Redesigning a nanobody against TBC1 domain family member 25

The target is TBC1 domain family member 25 from a passerine bird, possibly only one domain of it. Every structure here is a computer model, and each verdict on binding is read from such models, not from an experiment.

Target sequence: MAAAAGGGVSPGGGAALEEESEVVRVRVKKSEGQQPPEFRSFAVDPQITSLDVLQHILARAFDLQGKKSFSLSFAARDGQGQDTFVPLLSDSDLVTAFTWARPILRLRLDVRNPPESE

The binder is a nanobody, numbered, like the target, sequentially along the chain shown.

Starting design: QVQLVESGGGLVQAGGSLRLSCAASGRTSSIDNMGWFRQAQGKEREFVATILLFIGRTYYTNSVKGRFTISRDDATNTVYLQMNSLKPEDTAIYYCAAKVNIDPWRPIKADAYDYWGQGTQVTVSS

The two are predicted to dock like this:
Amino acid sequence: MAAAAGGGVSPGGGAALEEESEVVRVRVKKSEGQQPPEFRSFAVDPQITSLDVLQHILARAFDLQGKKSFSLSFAARDGQGQDTFVPLLSDSDLVTAFTWARPILRLRLDVRNPPESE
Amino acid sequence: QVQLVESGGGLVQAGGSLRLSCAASGRTSSIDNMGWFRQAQGKEREFVATILLFIGRTYYTNSVKGRFTISRDDATNTVYLQMNSLKPEDTAIYYCAAKVNIDPWRPIKADAYDYWGQGTQVTVSS
């Protein structure tokens, strides 16, 4: 069962801000074709981290700005203790993802290849 | 490096308005966001507003929402704080700040900012 959205966490900005709120540690695994995976970790304030902000931060971190598109998903643990990766497609999905950060939010970043043409 | 220069402070009656400016110079292309903080006498520096330059999102502390507006003029690398409906509790030194590091991503905390202006005094009389 997916975790319900956190009751006290506002989706990506526009809501009341709390200066004493806790940051979330994020660990990201980048996958691109046959290349070895890359990992980065950093901390974000969930009150001001909307999906578009997170995408900007990750594009900077992995040097993808203006060059490549990618998709994001987060690890959620199923009822058998195995990770299931849930796509991040909206600010609402990101709010859900933050409720699964205990203590680390695990993300997968998949770089998209151009469509095959011929 | 980045240099920030504030202007526009002064004395105003309650209910009045002021517009603060912060001109950025130097290596401004590396700035992710610019913000305003304020420090009243005897208090800690507190967050007021920030603008994320790459997407234009803005954030405000609760006590200024609906009264203050942060904006940017891309042509001049200048950020503004339009302060309307001013109250005596808005009296403080206002500081402009710039953030170039993405880790930690916490632009509502002063310690996450890398460059600071000198501050400009705003005094609101009743």

In its modelled pose, all three CDR loops touch the target. In CDR1, Asp32 forms a salt bridge with target Arg60 and a hydrogen bond with His56. In CDR2, Phe54 packs on His56, Arg57 pairs with Asp52, and Tyr59 rests on Ile48. In CDR3, Ile102 covers Ile57 and Ala61, Trp105 lies among Val44, Ile48, Val53 and Ile57, and Arg106 pairs with Asp45. Each step below starts from the running best, which at first is this design.

Step 1. The mutations are Asp103Glu and Pro104Leu, neighbours in CDR3. Asp103 packs on target Phe42 and its side chain hydrogen-bonds to the backbone of Ala43; Pro104 only grazes Ala43. The predicted effect is positive, and both mutations are carried forward. Glu103 now forms a salt bridge with Arg40 and pairs backbone to backbone with Ala43, while Leu104 packs on Ala43. The longer acidic side chain probably reaches Arg40 better, though the two changes cannot be separated.

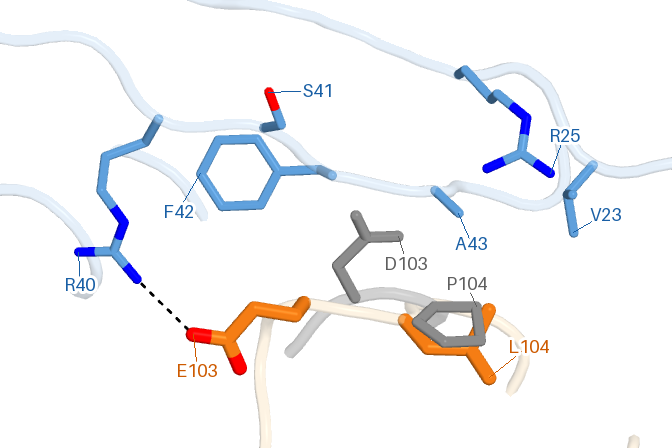
Asp103Glu and Pro104Leu near target residues Val23, Arg40, Phe42 and Ala43, with the old side chains gray, the new ones orange and the target's residues blue. In every panel, a dashed line is a polar contact in that particular model; some don't hold up in repeat predictions, and the text doesn't count them.

Step 2. Two CDR2 mutations come together: Ile55Ser and Tyr59Leu. Ile55 lightly touches target Asp52 and Val53, and Tyr59 packs on Ala15, Leu17 and Ile48. The pair is expected to hurt badly, so the running best stays. Ser55 keeps its light touch, but Leu59 makes only glancing contacts around Ile48, and Arg57 loses its salt bridge with Asp52 as the pose shifts. A likely reason is that Leu lacks the aromatic ring that Tyr lays on this surface.

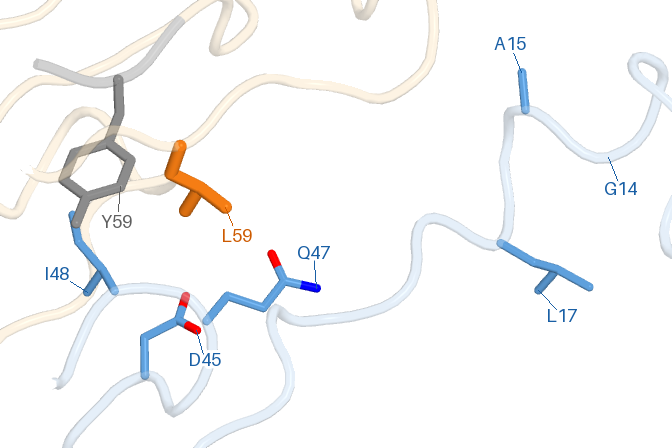
Tyr59Leu beside target residues Ala15, Leu17, Asp45 and Ile48.

Step 3. The mutations are Ser30Asp, Leu52Asn and Ile102Thr, one in each CDR. The backbone of Ser30 hydrogen-bonds to target Arg60, Leu52 brushes Val53, and Ile102 packs on Arg60 and Ala61. The predicted effect is strongly negative, and none is kept. The model no longer settles on a trustworthy binding arrangement, so there are no new contacts to read. Two of the changes put polar side chains where hydrophobic ones had been, which may contribute.

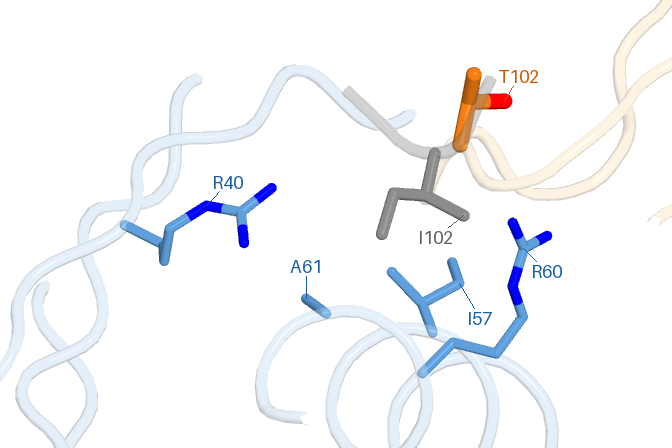
Ile102Thr near target residues Ile57, Arg60 and Ala61, with the variant laid onto the earlier design's pose.

Step 4. In CDR3, Glu103Thr is paired with Pro107Phe. Glu103 holds target Arg40 by charge and Ala43 by backbone pairing; Pro107 packs on Ile48. This combination is expected to hurt, and the running best is unchanged. Phe107 still packs on Ile48, but Thr103 has no steady contact, and Asp32 loses its hold on His56 and Arg60 in the shifted pose. Thr carries no charge to offer Arg40, which is one plausible cause.

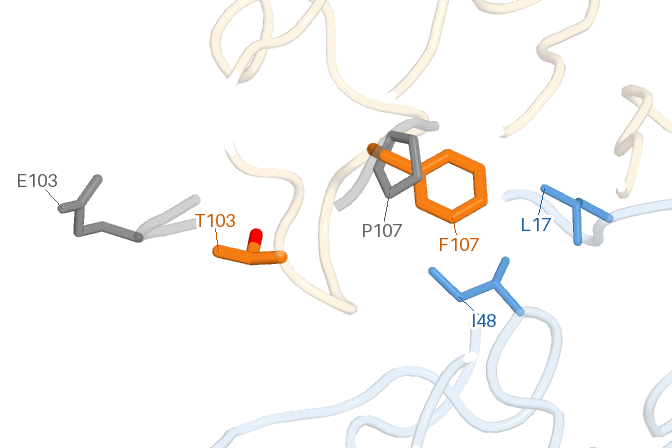
Glu103Thr and Pro107Phe near target residues Leu17 and Ile48, with the old binder laid onto the new pose.

Step 5. Phe54Glu in CDR2 joins Trp105Phe in CDR3. Phe54 packs on target Val53 and His56. Trp105 pairs through its backbone with Ala43 and Asp45, packs on Val44, Ile48, Val53 and Ile57, and its side chain hydrogen-bonds to the backbone of Ile48. The predicted effect is strongly negative, and both are dropped. Glu54 still meets His56, but Phe105 keeps only Val53 and Ile57. Phe is smaller than Trp and cannot hydrogen-bond through its side chain, which probably matters here.

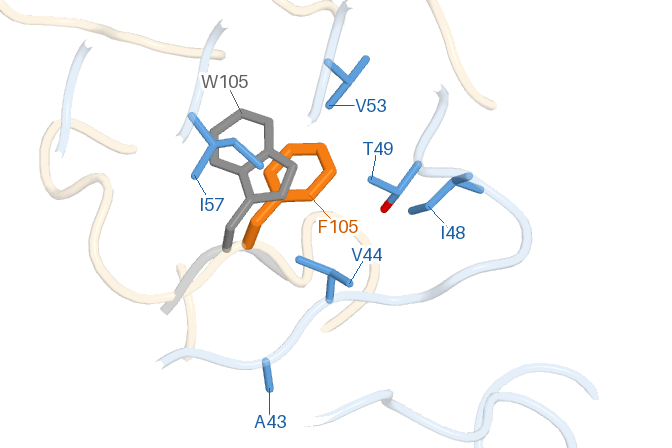
Trp105Phe among target residues Val44, Ile48, Val53 and Ile57, with the old binder laid onto the new pose.

Step 6. Ser30Leu, Tyr59Pro and Arg106Tyr are tried together. Ser30 reaches target Arg60 through its backbone, Tyr59 packs on Ala15, Leu17 and Ile48, and Arg106 lies against Val23 and Asp45. Binding is expected to suffer greatly, and the running best stands. The prediction offers no reliable pose, so the contacts cannot say which mutation matters most. Tyr106 does remove a positive charge beside Asp45, a possible factor.

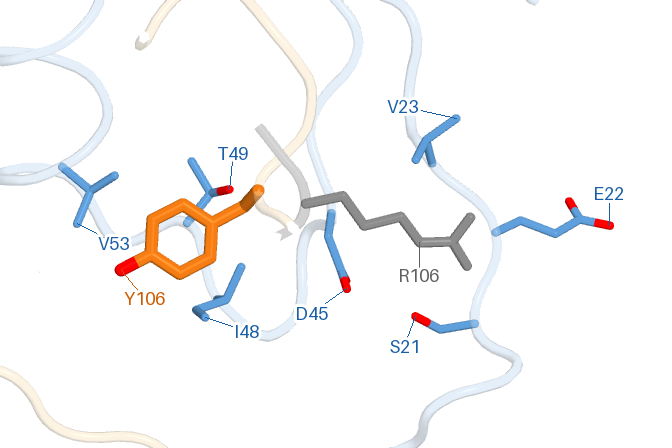
Arg106Tyr near target residues Ser21, Val23 and Asp45, with the variant laid onto the earlier design's pose.

Step 7. Leu52Ile and Phe54Ile both fall in CDR2. Leu52 lightly touches target Val53, while Phe54 packs on Val53 and His56. The pair is expected to hurt, so neither is kept. Ile52 now packs on both Val53 and His56, and Ile54 keeps His56 alone. Contacts are traded more than lost, and they do not explain the result.

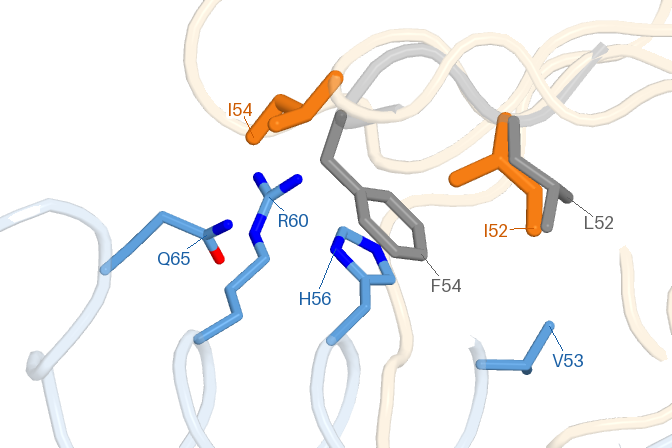
Phe54Ile and Leu52Ile near target residues Val53, His56 and Gln65, with the old binder laid onto the new pose.

Step 8. Four mutations arrive at once: Asp32His, Arg57Phe, Tyr59Phe and Ile102Val. Asp32 pairs with target Arg60 and hydrogen-bonds to His56; Arg57 pairs with Asp52 and hydrogen-bonds to Ser50; Tyr59 packs around Ile48; Ile102 packs on Arg60 and Ala61. The predicted effect is strongly negative, and the running best remains. No dependable pose emerges. The loss of charged partners for both Arg60 and Asp52 is a reasonable suspect, but four changes cannot be untangled.

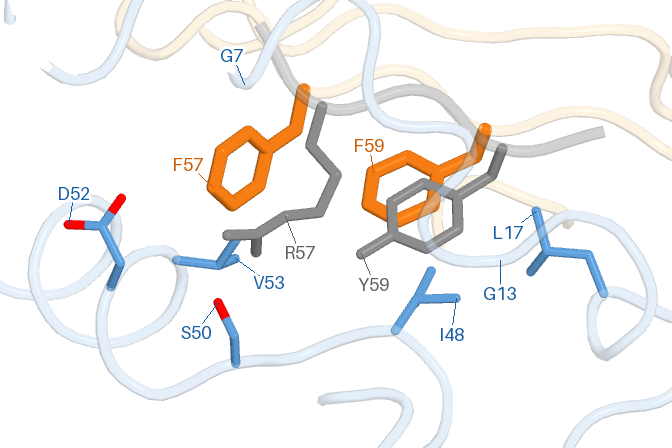
Arg57Phe and Tyr59Phe near target residues Leu17, Ile48, Ser50 and Asp52.

Step 9. The set is Ser30Tyr, Phe54Val, Thr58Ile and Leu104Tyr. The backbone of Ser30 hydrogen-bonds to target Arg60, Phe54 packs on Val53 and His56, Thr58 skims the stretch from Gly12 to Ala15, and Leu104 packs on Ala43. Together they are expected to hurt, and none is carried forward. Tyr30 keeps the backbone bond and Val54 keeps His56, but Ile58 loses steady contact and Tyr104 only grazes Ala43. The bulkier, more polar Tyr may suit that small hydrophobic residue less well than Leu.

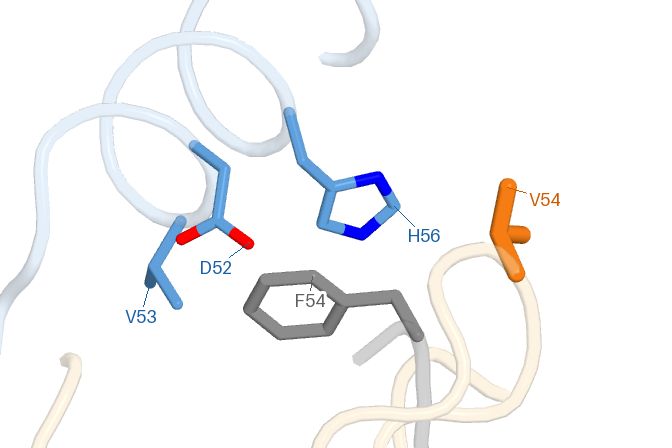
Phe54Val near target residues Asp52, Val53 and His56.

Step 10. Asp32Phe, Leu52Ile and Phe54Glu are combined. Asp32 holds target Arg60 by charge and His56 by a hydrogen bond, Leu52 brushes Val53, and Phe54 packs on Val53 and His56. The predicted effect is positive, and all three join the running best. Phe32 packs on His56, Ile57 and Arg60; Ile52 packs on Val53; Glu54 hydrogen-bonds to His56 and Gln65. An aromatic ring in CDR1 perhaps makes up in packing what the lost charge gave, though the three mutations share the credit.

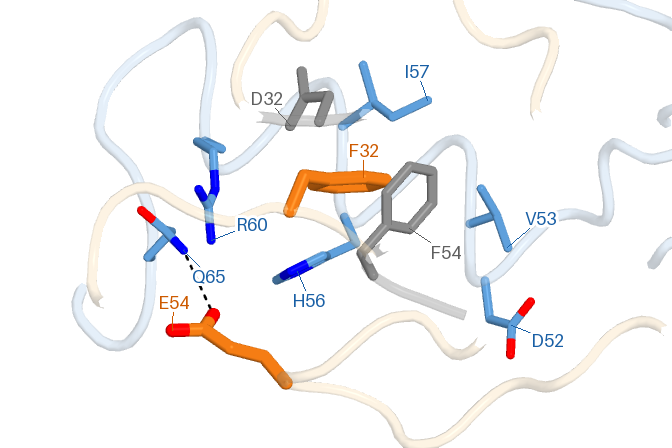
Asp32Phe and Phe54Glu near target residues His56, Ile57, Arg60 and Gln65.

Step 11. Ser29Asp, Phe32Asn and Ile108Phe follow. Ser29 barely reaches target Arg60, Phe32 packs on His56, Ile57 and Arg60, and Ile108 lightly touches Asp45 and Ile48. The mutations are expected to hurt, and the running best holds. Asp29 gains a backbone hydrogen bond to Arg60 and Phe108 packs on Ile48, yet Asn32 keeps only a hydrogen bond to His56. The smaller, polar Asn probably cannot replace the packing of Phe.

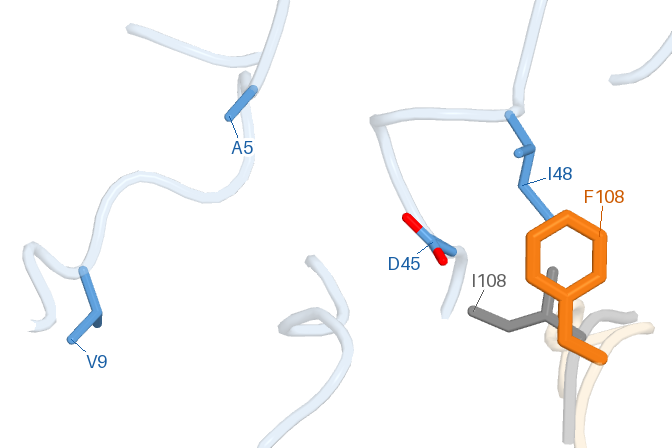
Ile108Phe near target residues Ala5, Val9, Asp45 and Ile48.

Step 12. Ile55Leu in CDR2 comes with Ile108Ser, Lys109Arg and Ala112Val in CDR3. Ile55 packs on target Asp52, Val53 and His56; Ile108 touches Asp45 and Ile48 lightly; the other two have no steady contact. The predicted effect is positive, and all four are carried forward. Leu55 keeps the same three partners, and the other new residues hold none steadily. In the shifted pose Ile102 packs on Ile57 and Leu104 on Val23, but the contacts do not show which mutation is responsible.

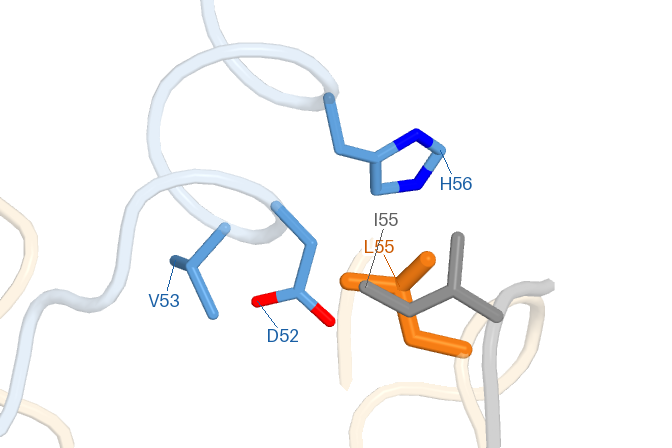
Ile55Leu near target residues Asp52, Val53 and His56.

Step 13. The mutations are Ser30Gln, Ile31Trp, Leu55Thr and Glu103Asn. Ser30 bonds to target Arg60 through its backbone, Ile31 grazes Arg60, Leu55 packs on Asp52, Val53 and His56, and Glu103 pairs by backbone with Ala43. The predicted effect is negative, and the running best is kept. Gln30, Trp31 and Asn103 retain the old contacts, whereas Thr55 keeps only His56. Thr's smaller, more polar side chain is a likely contributor.

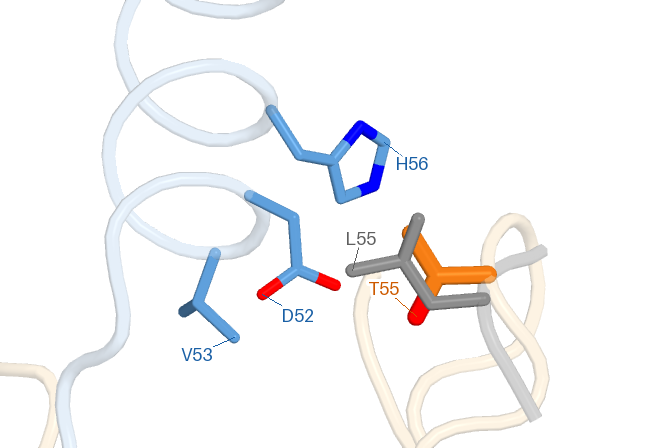
Leu55Thr near target residues Asp52, Val53 and His56.

Step 14. Ser29Gly, Tyr59His and Arg106Gly are next. Ser29 grazes target Arg60, and Tyr59 packs on Ile48 and hydrogen-bonds to its backbone. Arg106 pairs with Asp45, packs on Val23 and hydrogen-bonds to Glu19 and Ser21. Binding is expected to fall sharply, and all three are dropped. His59 keeps both contacts with Ile48, but Gly106 merely brushes Asp45 and Ile48. With no side chain, Gly cannot supply the charge or reach of Arg, which probably accounts for much of the harm.

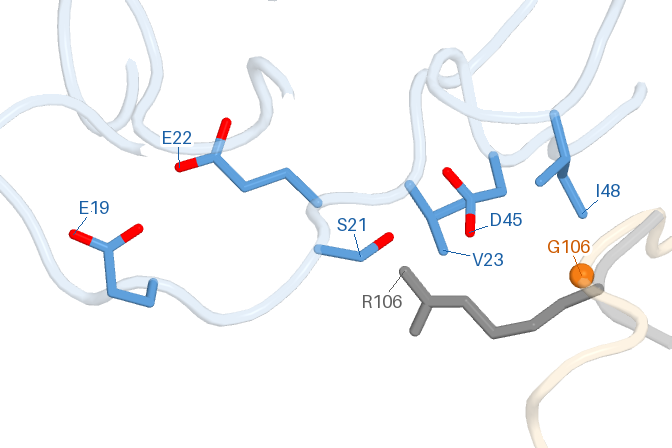
Arg106Gly near target residues Glu19, Ser21, Val23 and Asp45.

Step 15. The mutations are Ile52Gln, Arg57Tyr and Arg106Tyr. Ile52 packs on target Val53, Arg57 pairs with Asp52 and hydrogen-bonds to Ser50, and Arg106 pairs with Asp45 and bonds to Glu19 and Ser21. The set is expected to hurt, and the running best is unchanged. Gln52 only touches His56; Tyr57 hydrogen-bonds to Asp52 and packs on Val53; Tyr106 packs on Val23 and Ala43. Taking two positive charges away from acidic partners is the likeliest cause.

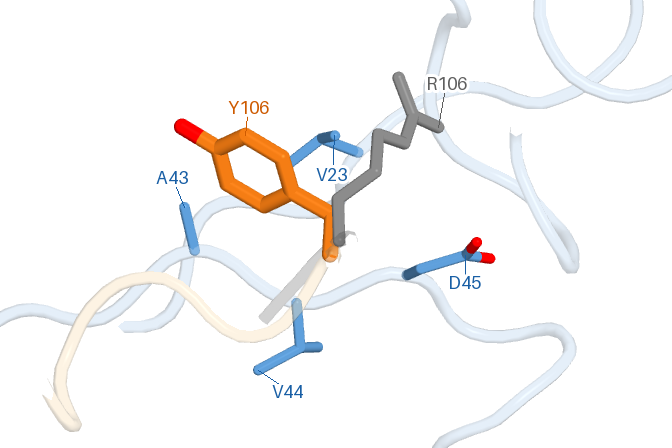
Arg106Tyr near target residues Val23, Ala43, Val44 and Asp45, with the old binder laid onto the new pose.

Step 16. Ile52Leu, Glu54Phe, Ile102Phe and Leu104Arg are tried together. Ile52 packs on target Val53, Glu54 on His56, Ile102 on Ile57 and Ala61, and Leu104 on Val23 and Ala43. The predicted effect is strongly negative, so none is kept. Leu52 and Phe54 hold their old partners, but Phe102 moves from Ile57 to Arg60, and Arg104 barely meets Ala43. A charged side chain is probably a poor match for the hydrophobic Val23 and Ala43.

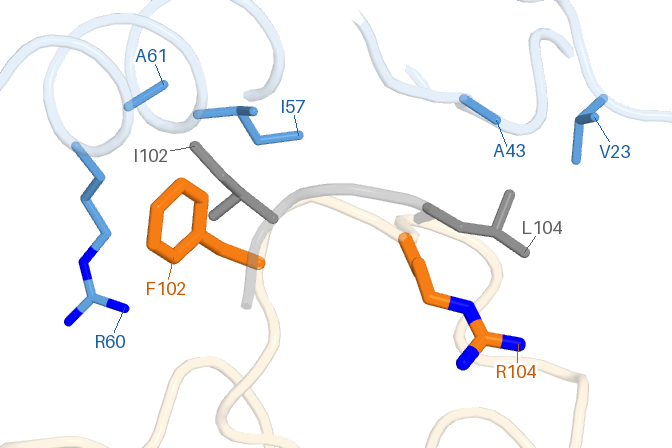
Ile102Phe and Leu104Arg near target residues Val23, Ala43, Ile57 and Ala61.

Step 17. Phe32Asp, Ile102Tyr and Leu104Arg make up the set. Phe32 packs on target His56, Ile57 and Arg60, Ile102 on Ile57 and Ala61, and Leu104 on Val23 and Ala43. The mutations are expected to hurt badly, and the running best stands. Asp32 forms a salt bridge with Arg60, but neither it nor Tyr102 packs on Ile57, and Arg104 barely touches Ala43. Lost hydrophobic packing seems to outweigh the added charge pair.

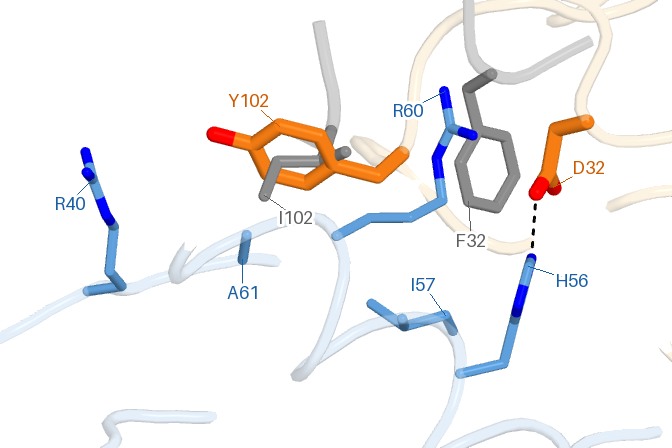
Phe32Asp and Ile102Tyr near target residues His56, Ile57, Arg60 and Ala61.

The overall best is therefore the design from step 12, predicted to be a large improvement on the start, with a confident modelled interface.

Final design: QVQLVESGGGLVQAGGSLRLSCAASGRTSSIFNMGWFRQAQGKEREFVATIILELGRTYYTNSVKGRFTISRDDATNTVYLQMNSLKPEDTAIYYCAAKVNIELWRPSRADVYDYWGQGTQVTVSS

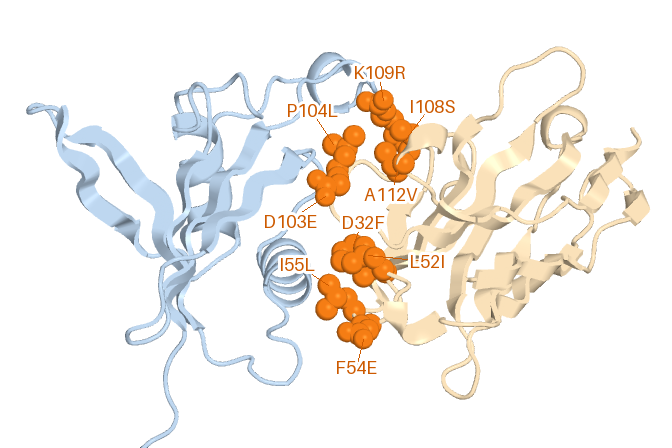
The whole final complex, with the target pale blue, the binder pale orange and the side chains that differ from the start shown as orange spheres.

What this target wants is a hydrophobic centre framed by charge pairs. Because every step combines mutations, these lessons are what the predictions favor, not isolated effects. At the centre they favor Trp105 among Val44, Ile48, Val53 and Ile57, and Ile102 on Ile57 and Ala61; every replacement tried at either position came with a large predicted loss. Leu104 suits Val23 and Ala43, where Arg and Tyr lose contact. Phe32 looks better than Asp or Asn beside His56, Ile57 and Arg60. In CDR2, the predictions favor an aliphatic residue at 52, against Val53, and Leu or Ile rather than Ser or Thr at 55. Tyr59 is best left alone over Ile48.

Around this centre, Arg57 opposite Asp52 and Arg106 opposite Asp45 should keep their positive charge. Glu103 is the favored choice near Ala43 and Arg40, though its salt bridge with Arg40 is absent from the final pose. Position 54 is less clear: Glu appears in both a failed set and the best design, so its value seems to depend on its neighbours. The main things to avoid are polar or charged side chains against the hydrophobic patch, and uncharged ones opposite Asp45 and Asp52.